Designing a nanobody against a response regulatory domain

The target is a response regulatory domain-containing protein from unclassified Elusimicrobiota, possibly one domain of it: MAEEIKIKVIAVDDDETILDIYETGLAADGYDIKTFFSPKKAKEYFSALKPGEAPHVILMDIMMPGIDGISLMHDIHSMDNTAHVPIIAVSGLSDAATLNDALLFGAMDYMVKPFEMETLEAKIKRAFELAQKRAPKPN

The starting nanobody is: QVQLVESGGGLVQPGRSLRLSCAASGYPLEDGQNAWYRQAPGKQRELVASISALGLTAYADSVKGRFTISRDNGKNTVYLQMNSLKPEDTAVYYCNVGFLRYWGQGTQVTVSS

Predicted starting complex, target first:
Amino acid sequence: MAEEIKIKVIAVDDDETILDIYETGLAADGYDIKTFFSPKKAKEYFSALKPGEAPHVILMDIMMPGIDGISLMHDIHSMDNTAHVPIIAVSGLSDAATLNDALLFGAMDYMVKPFEMETLEAKIKRAFELAQKRAPKPN
Amino acid sequence: QVQLVESGGGLVQPGRSLRLSCAASGYPLEDGQNAWYRQAPGKQRELVASISALGLTAYADSVKGRFTISRDNGKNTVYLQMNSLKPEDTAVYYCNVGFLRYWGQGTQVTVSS
């Protein structure tokens, strides 16, 4: 039996309605949720993280203006402290090209808006569980 | 220490197939994304195919329908099956794991009549 761990989730999305759904729904179900409206502020936050402070899962809207979500995924994967954090790409677009690009450039999984909270949580839990099965730390 | 060893490259005629392998040690390939990149002389290295920790695959437009990435977790090895090869596929192919962090030495693929 795995221990009960409060799963830490960071979400980046420029849709305040989506962020409110995350904050309300995931907090109610026992997640530690932090949201960012601004991809620039999210990037600053990830860049300042110390070892051990990384979230367990990132929800990334891939259709944000300015710094797009694919570019932010690349940046997160380039940072030592967050490079291995699973990213679930989130989009209102379900076309094959958008899905392919998100996966090609580093998403572990993909979610299409609108979504059921039950489906979102299942994907979060699966990403968390796969990350937790990693080999023990070298030291 | 992480080591990646590519194999399977060579010289082939257009239309033929090759299968590249990348055997990893010191890093379980299922822990993250695995990718194949390629670099032709005088060109920038480009991403060709990736497979996620969940086994979801994605491809550059130039290789869709011809190349297939796969992973054998038991052998800790990632593969690139390259069918219907074209001269423009000529490049050094590199295995990448850990999102640009660990690289193999590369294997040369030459497609020439």
């Amino acid at each position: 039996m795995a221990e009960e761990i409060k799963i830490k989730v960071i979400a980046v999305d420029d849709d305040e309605t989506i962020l409110d759904i995350y904050e309300t729904g995931l907090a109610a179900d026992g997640y530690d949720i932090k949201t960012f409206f601004s991809p620039k502020k999210a990037k600053e936050y990830f860049s300042a993280l110390k070892p051990g402070e990384a979230p367990h899962v990132i929800l990334m809207d891939i259709m944000m203006p300015g710094i797009d979500g694919i570019s932010l995924m690349h940046d997160i994967h380039s940072m030592d402290n967050t490079a291995h954090v699973p990213i679930i790409a989130v989009s209102g677009l379900s076309d094959a090209a958008t899905l392919n690009d998100a996966l090609l450039f580093g998403a572990m999984d993909y979610m299409v808006k609108p979504f059921e909270m039950e489906t979102l949580e299942a994907k979060i839990k699966r990403a968390f569980e796969l990350a937790q099965k990693r080999a023990p730390k070298p030291n | 220490q992480v080591q990646l060893v590519e194999s399977g490259g060579g010289l082939v005629q257009p239309g033929r197939s090759l299968r590249l392998s990348c055997a990893a040690s010191g890093y379980p390939l299922e822990d993250g994304q695995n990718a194949w990149y390629r670099q032709a002389p005088g060109k920038q290295r480009e991403l060709v195919a990736s497979i996620s920790a969940l086994g979801l695959t994605a491809y550059a437009d130039s290789v869709k329908g011809r190349f297939t990435i796969s992973r054998d977790n038991g052998k800790n090895t990632v593969y690139l099956q390259m069918n219907s090869l074209k001269p423009e596929d000529t490049a050094v192919y590199y295995c990448n794991v850990g999102f640009l962090r660990y690289w193999g030495q590369g294997t040369q693929v030459t497609v020439s009549s």

The site centres on the target's helical residues N100, L103, L104 and F105, loop residues G106 to M108 and strand residue D109, flanked by H77, R126, L130 and R134. Numbering runs sequentially along each chain, without an antibody scheme. Nothing here is measured: all structures and effects on binding come from a model. Each candidate is made from the running best and compared with it.

What does the nanobody's L54Y, in CDR2, do? Result: it is predicted to destabilize the complex. Tyrosine touches the same target residues as leucine: M108, D109, R126 and L130. The contacts do not explain the loss, though a flat ring may fit less well than a branched chain.

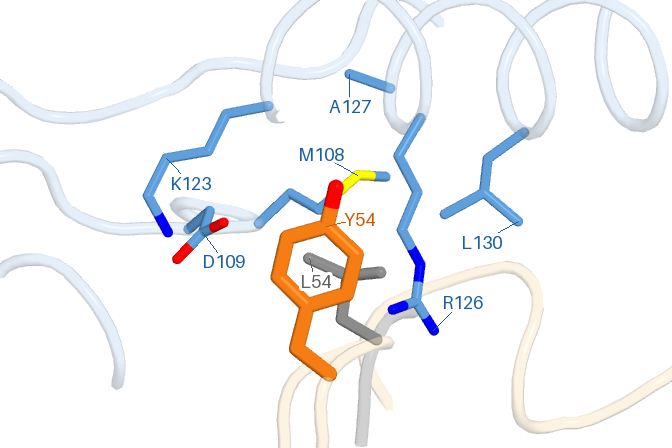
L54Y near the target's M108, D109, R126 and L130, with the old side chain gray, the new one orange and target residues blue. These views use one predicted model apiece and draw its polar contacts as dashes; the text follows the consensus of the predictions, so the two can differ.

What about L56R in CDR2 together with R101I in CDR3? Result: a predicted loss. Arginine 56 keeps leucine's contact with the target's L103 and forms a salt bridge with D109, but sits near the like-charged K123. Isoleucine 101 gives up a salt bridge with the target's D80 and only grazes A83. Either swap could be responsible.

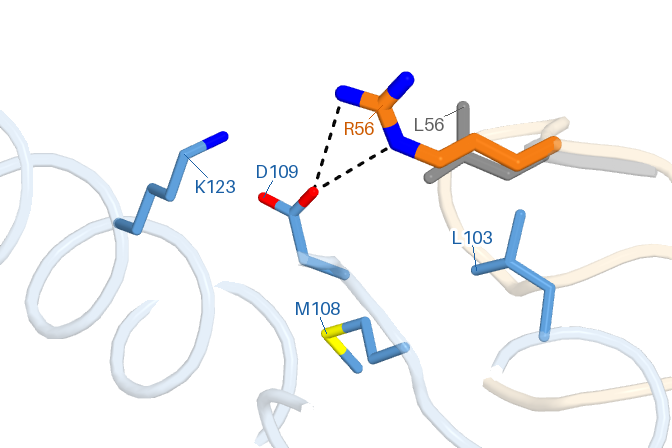
L56R with the target's L103, D109 and K123.

How does L54H fare? Result: it comes out far behind in the prediction. The model finds no reliable binding arrangement, so there are no new contacts to read. Histidine is more polar than leucine and may be a poor partner for the target's M108 and L130.

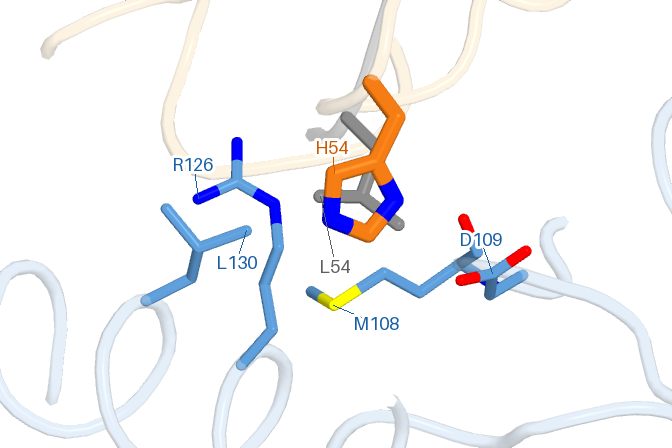
L54H with the target's M108, D109, R126 and L130.

Does F99Y, in CDR3, change anything? Result: the prediction is essentially unchanged, and the running best stays. Both rings rest against the target's H77 and G106, and the added hydroxyl finds no new partner.

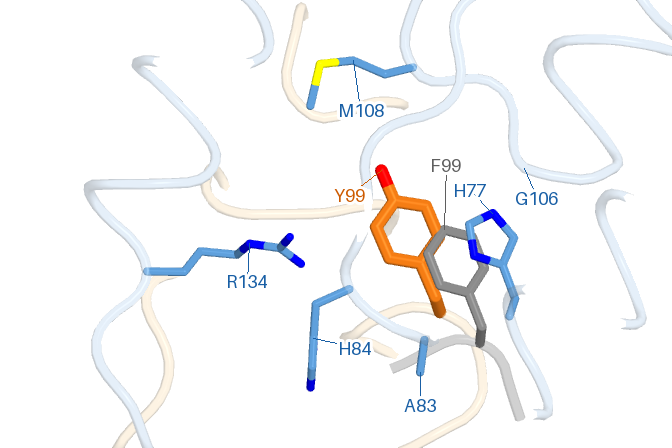
F99Y near the target's H77 and G106.

And Y59N, in CDR2? Result: it comes out level in the prediction and is not kept. Position 59 hydrogen-bonds to the target's N100 through its backbone, which asparagine can do as well as tyrosine. The nanobody's L56 also picks up a contact with the target's Y110, to no evident benefit.

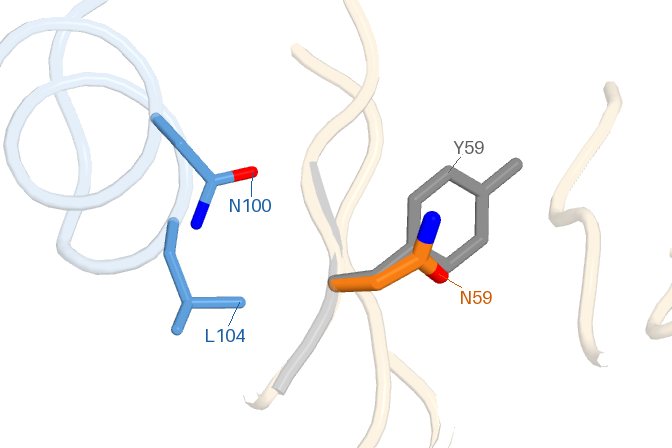
Y59N with the target's N100 and L104.

What happens with Q33W, in CDR1? Result: it is predicted to stabilize the complex and becomes the running best. Glutamine hydrogen-bonds to the target's backbone at L103 and L104. Tryptophan keeps the L104 bond and lies against G106. Glycine has no side chain, so it plausibly leaves room for a broad ring to cover the backbone.

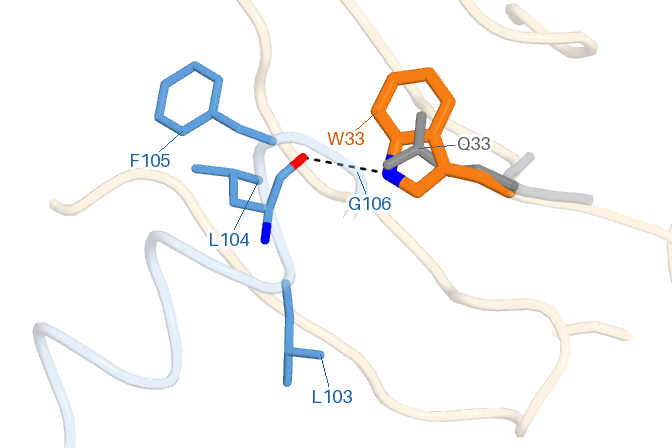
Q33W with the target's L103, L104, F105 and G106.

What does F99N do? Result: this candidate is expected to be a weaker binder. Asparagine still touches the target's H77 and adds a hydrogen bond to the A83 backbone, while the nanobody's W33 gains one to the L103 backbone. But position 99 no longer covers G106. Since tyrosine is tolerated, an aromatic ring seems worth more here than these bonds.

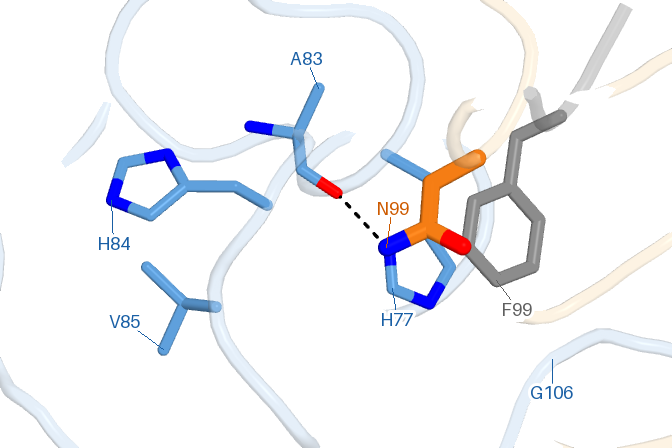
F99N with the target's H77, A83 and G106.

Does P28T, in CDR1, matter? Result: no real change is predicted, and proline stays. Neither side chain makes lasting contact with the target.

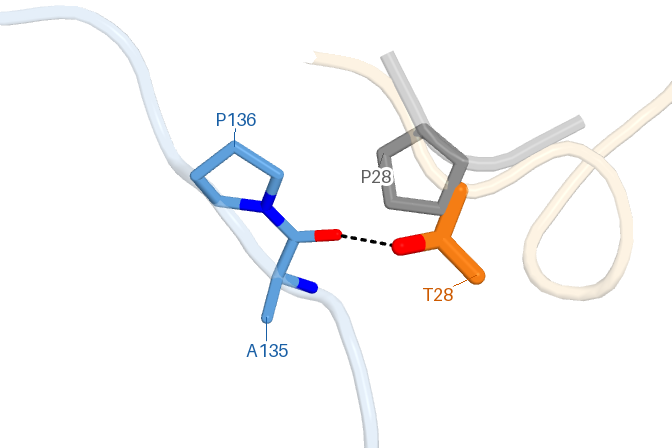
P28T near the target's A135 and P136.

What comes of combining W33P and L54M? Result: a large predicted loss, with no dependable placement on the target. Proline removes the ring that covers the target's G106 and constrains the nanobody's backbone, while methionine puts a more flexible chain beside M108 and L130. Their effects cannot be separated.

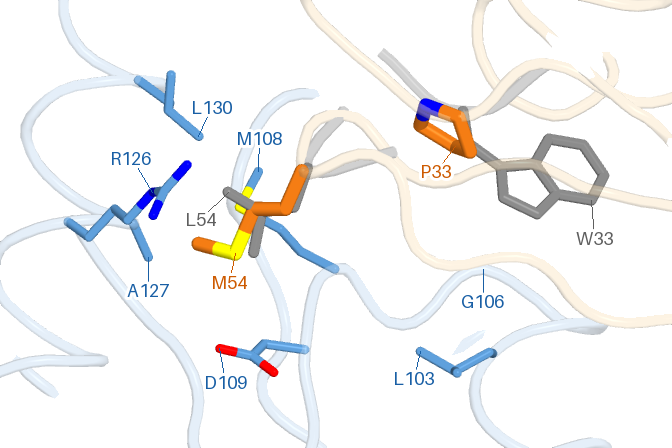
W33P and L54M with the target's G106, M108 and L130.

How about L56S? Result: it is predicted to destabilize the complex greatly. Leucine lies against the target's L103 and D109, whereas with serine the model cannot settle on a bound structure. A small polar side chain probably leaves L103 poorly covered.

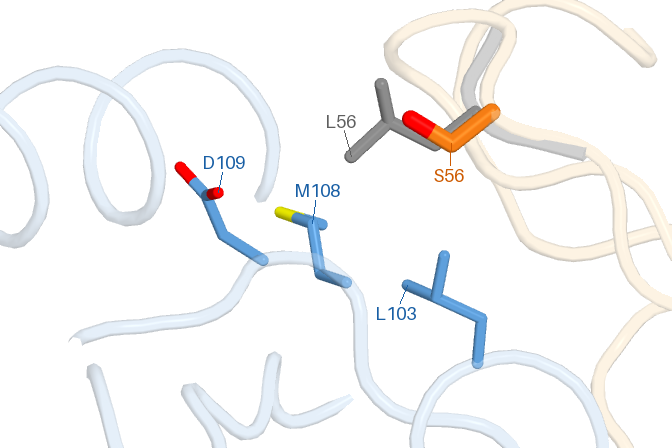
L56S with the target's L103, M108 and D109.

What follows from D31E in CDR1 with S50T in CDR2? Result: the pair comes out behind in the prediction. Glutamate 31 keeps touching the target's R134 and adds a hydrogen bond to it through its own backbone. Threonine 50 still touches the target's L104 but loses serine's hydrogen bonds to the L103 and L104 backbone. That may be the cost, though neither swap is tested alone.

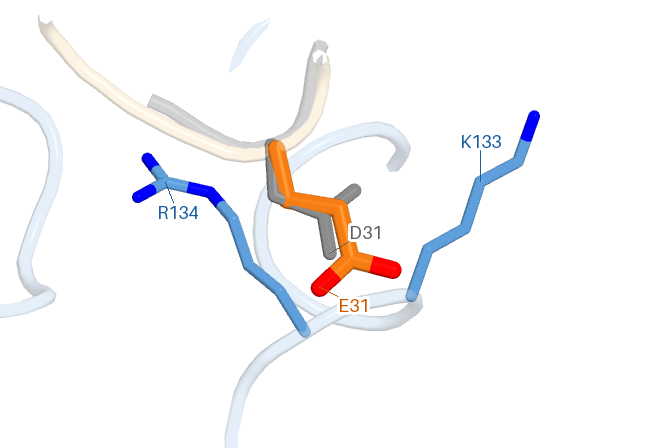
D31E with the target's K133 and R134.

What does A53D, in CDR2, do? Result: a predicted gain, making it the new running best. Alanine only brushes the target's M108 and L130. Aspartate sits against M108 and forms a salt bridge with R134, and that charge pairing is the likely reason. R134 also exchanges its contact with the nanobody's D31 for one with F99.

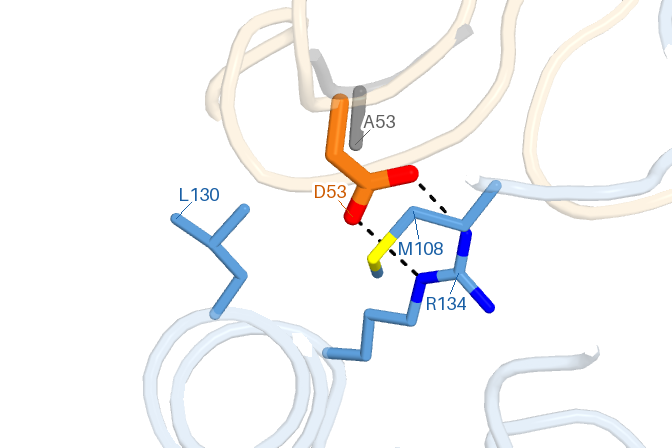
A53D with the target's M108, L130 and R134.

How do S52N and Y59N, both in CDR2, fare together? Result: the candidate is expected to be a stronger binder, and both swaps are carried forward. Asparagine 52 keeps serine's contact and hydrogen bond with the target's M108 and also bonds to the A107 backbone. Position 59 holds the target's N100 as before. Y59N alone was neutral in an earlier design, which points to S52N as the source of the gain.

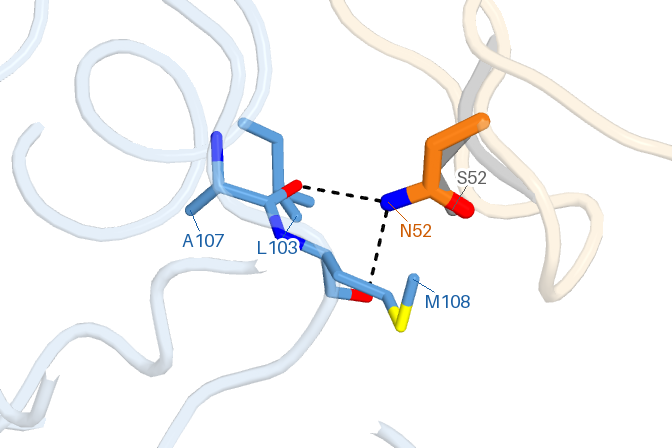
S52N with the target's L103, A107 and M108.

What about D53G? Result: it comes out well behind in the prediction. Glycine loses the salt bridge with the target's R134 and scarcely reaches M108 and L130. The nanobody's Y27 now hydrogen-bonds to R134 and its D31 touches L130, but these apparently do not compensate. Glycine may also loosen the loop.

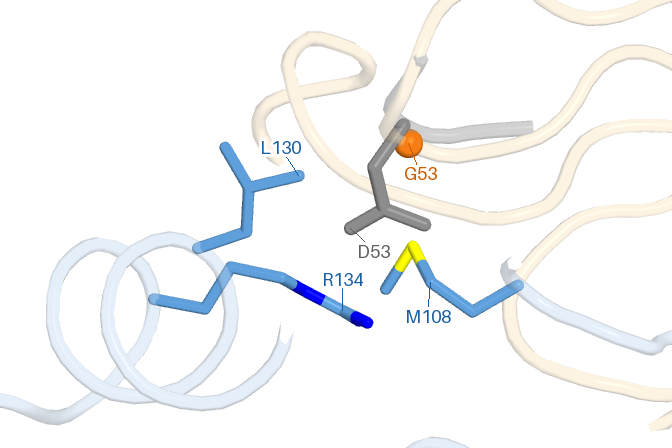
D53G with the target's M108, L130 and R134.

And D53V? Result: a much weaker binder is expected. Valine keeps the contact with the target's M108 but cannot form the salt bridge. Elsewhere, the nanobody's D31 shifts from K133 to R134, its W33 regains a bond to the L104 backbone, and its D61 is no longer near the like-charged D101. Taken with alanine and glycine, this suggests that the negative charge is what counts at position 53.

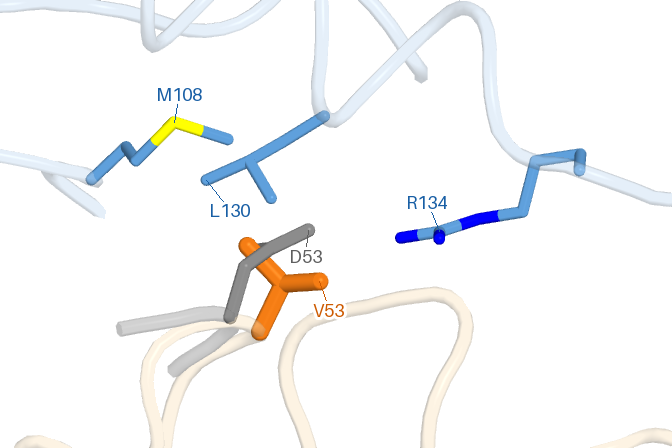
D53V with the target's M108, L130 and R134.

What does S50H do? Result: a large loss is predicted. Histidine, like serine in the running best, hydrogen-bonds to the target's L103 backbone and touches L104, so the contacts offer no explanation. Crowding by the larger side chain is one possibility.

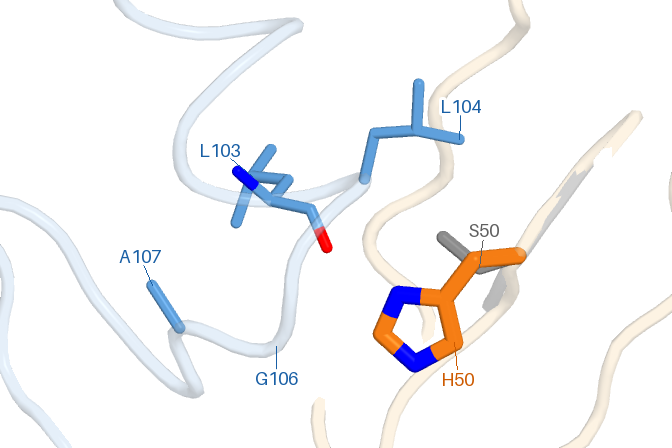
S50H with the target's L103, L104, G106 and A107.

How does L54F compare? Result: it is predicted to destabilize the complex. Phenylalanine keeps leucine's contacts with the target's M108, D109 and L130 and also reaches R126, but the nanobody's N52 no longer rests against M108. Tyrosine and histidine also come out behind, so ring shape may be a problem even without a polar group.

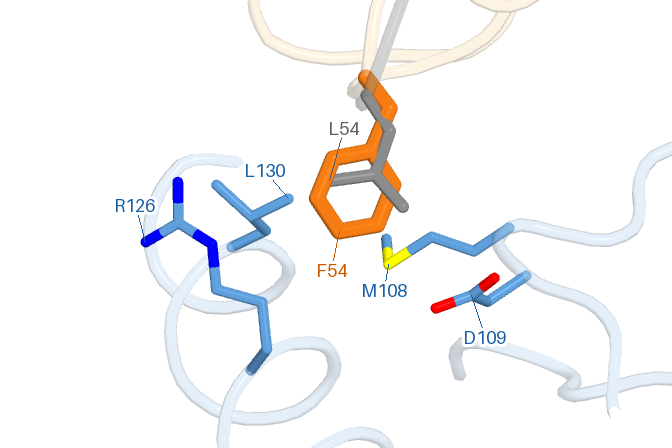
L54F with the target's M108, D109, R126 and L130.

What about N59L? Result: the prediction is about the same, and asparagine stays. The hydrogen bond from this position's backbone to the target's N100 persists, consistent with the side chain mattering little.

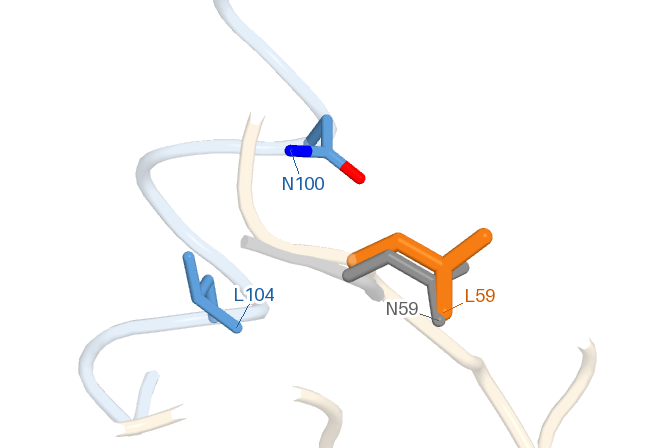
N59L with the target's N100 and L104.

The overall best carries Q33W, S52N, A53D and Y59N. It comes out far ahead of the start in the prediction, with a confidently modelled interface: QVQLVESGGGLVQPGRSLRLSCAASGYPLEDGWNAWYRQAPGKQRELVASINDLGLTANADSVKGRFTISRDNGKNTVYLQMNSLKPEDTAVYYCNVGFLRYWGQGTQVTVSS

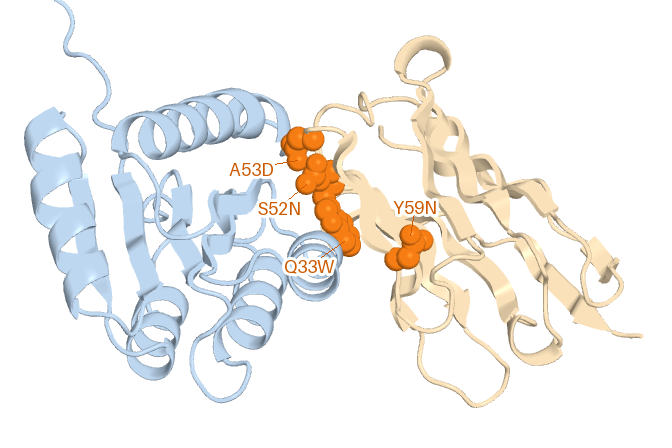
The final complex, with the target pale blue, the nanobody pale orange and side chains that differ from the start as orange spheres.

So what does this target want from a binder? The predictions favor nonpolar cover for its hydrophobic surface: leucine 54 against the target's M108 and L130, leucine 56 against L103, and the untested L47 and A58 around L104. They favor aromatic rings over the target's G106, with tryptophan at 33 and phenylalanine or tyrosine at 99. They also favor compact polar side chains that meet the target's backbone, with serine 50 at L103 and probably asparagine 52 at A107 and M108, and an aspartate at 53 to pair with R134. Positions 28 and 59 tolerate the swaps tried.

The predictions argue against rings at 54, histidine at 50, small polar side chains at 56 or 99, and removing the charge at 53. An added hydrogen bond or salt bridge is no guarantee of a predicted gain, particularly when the candidate gives up another contact along the way.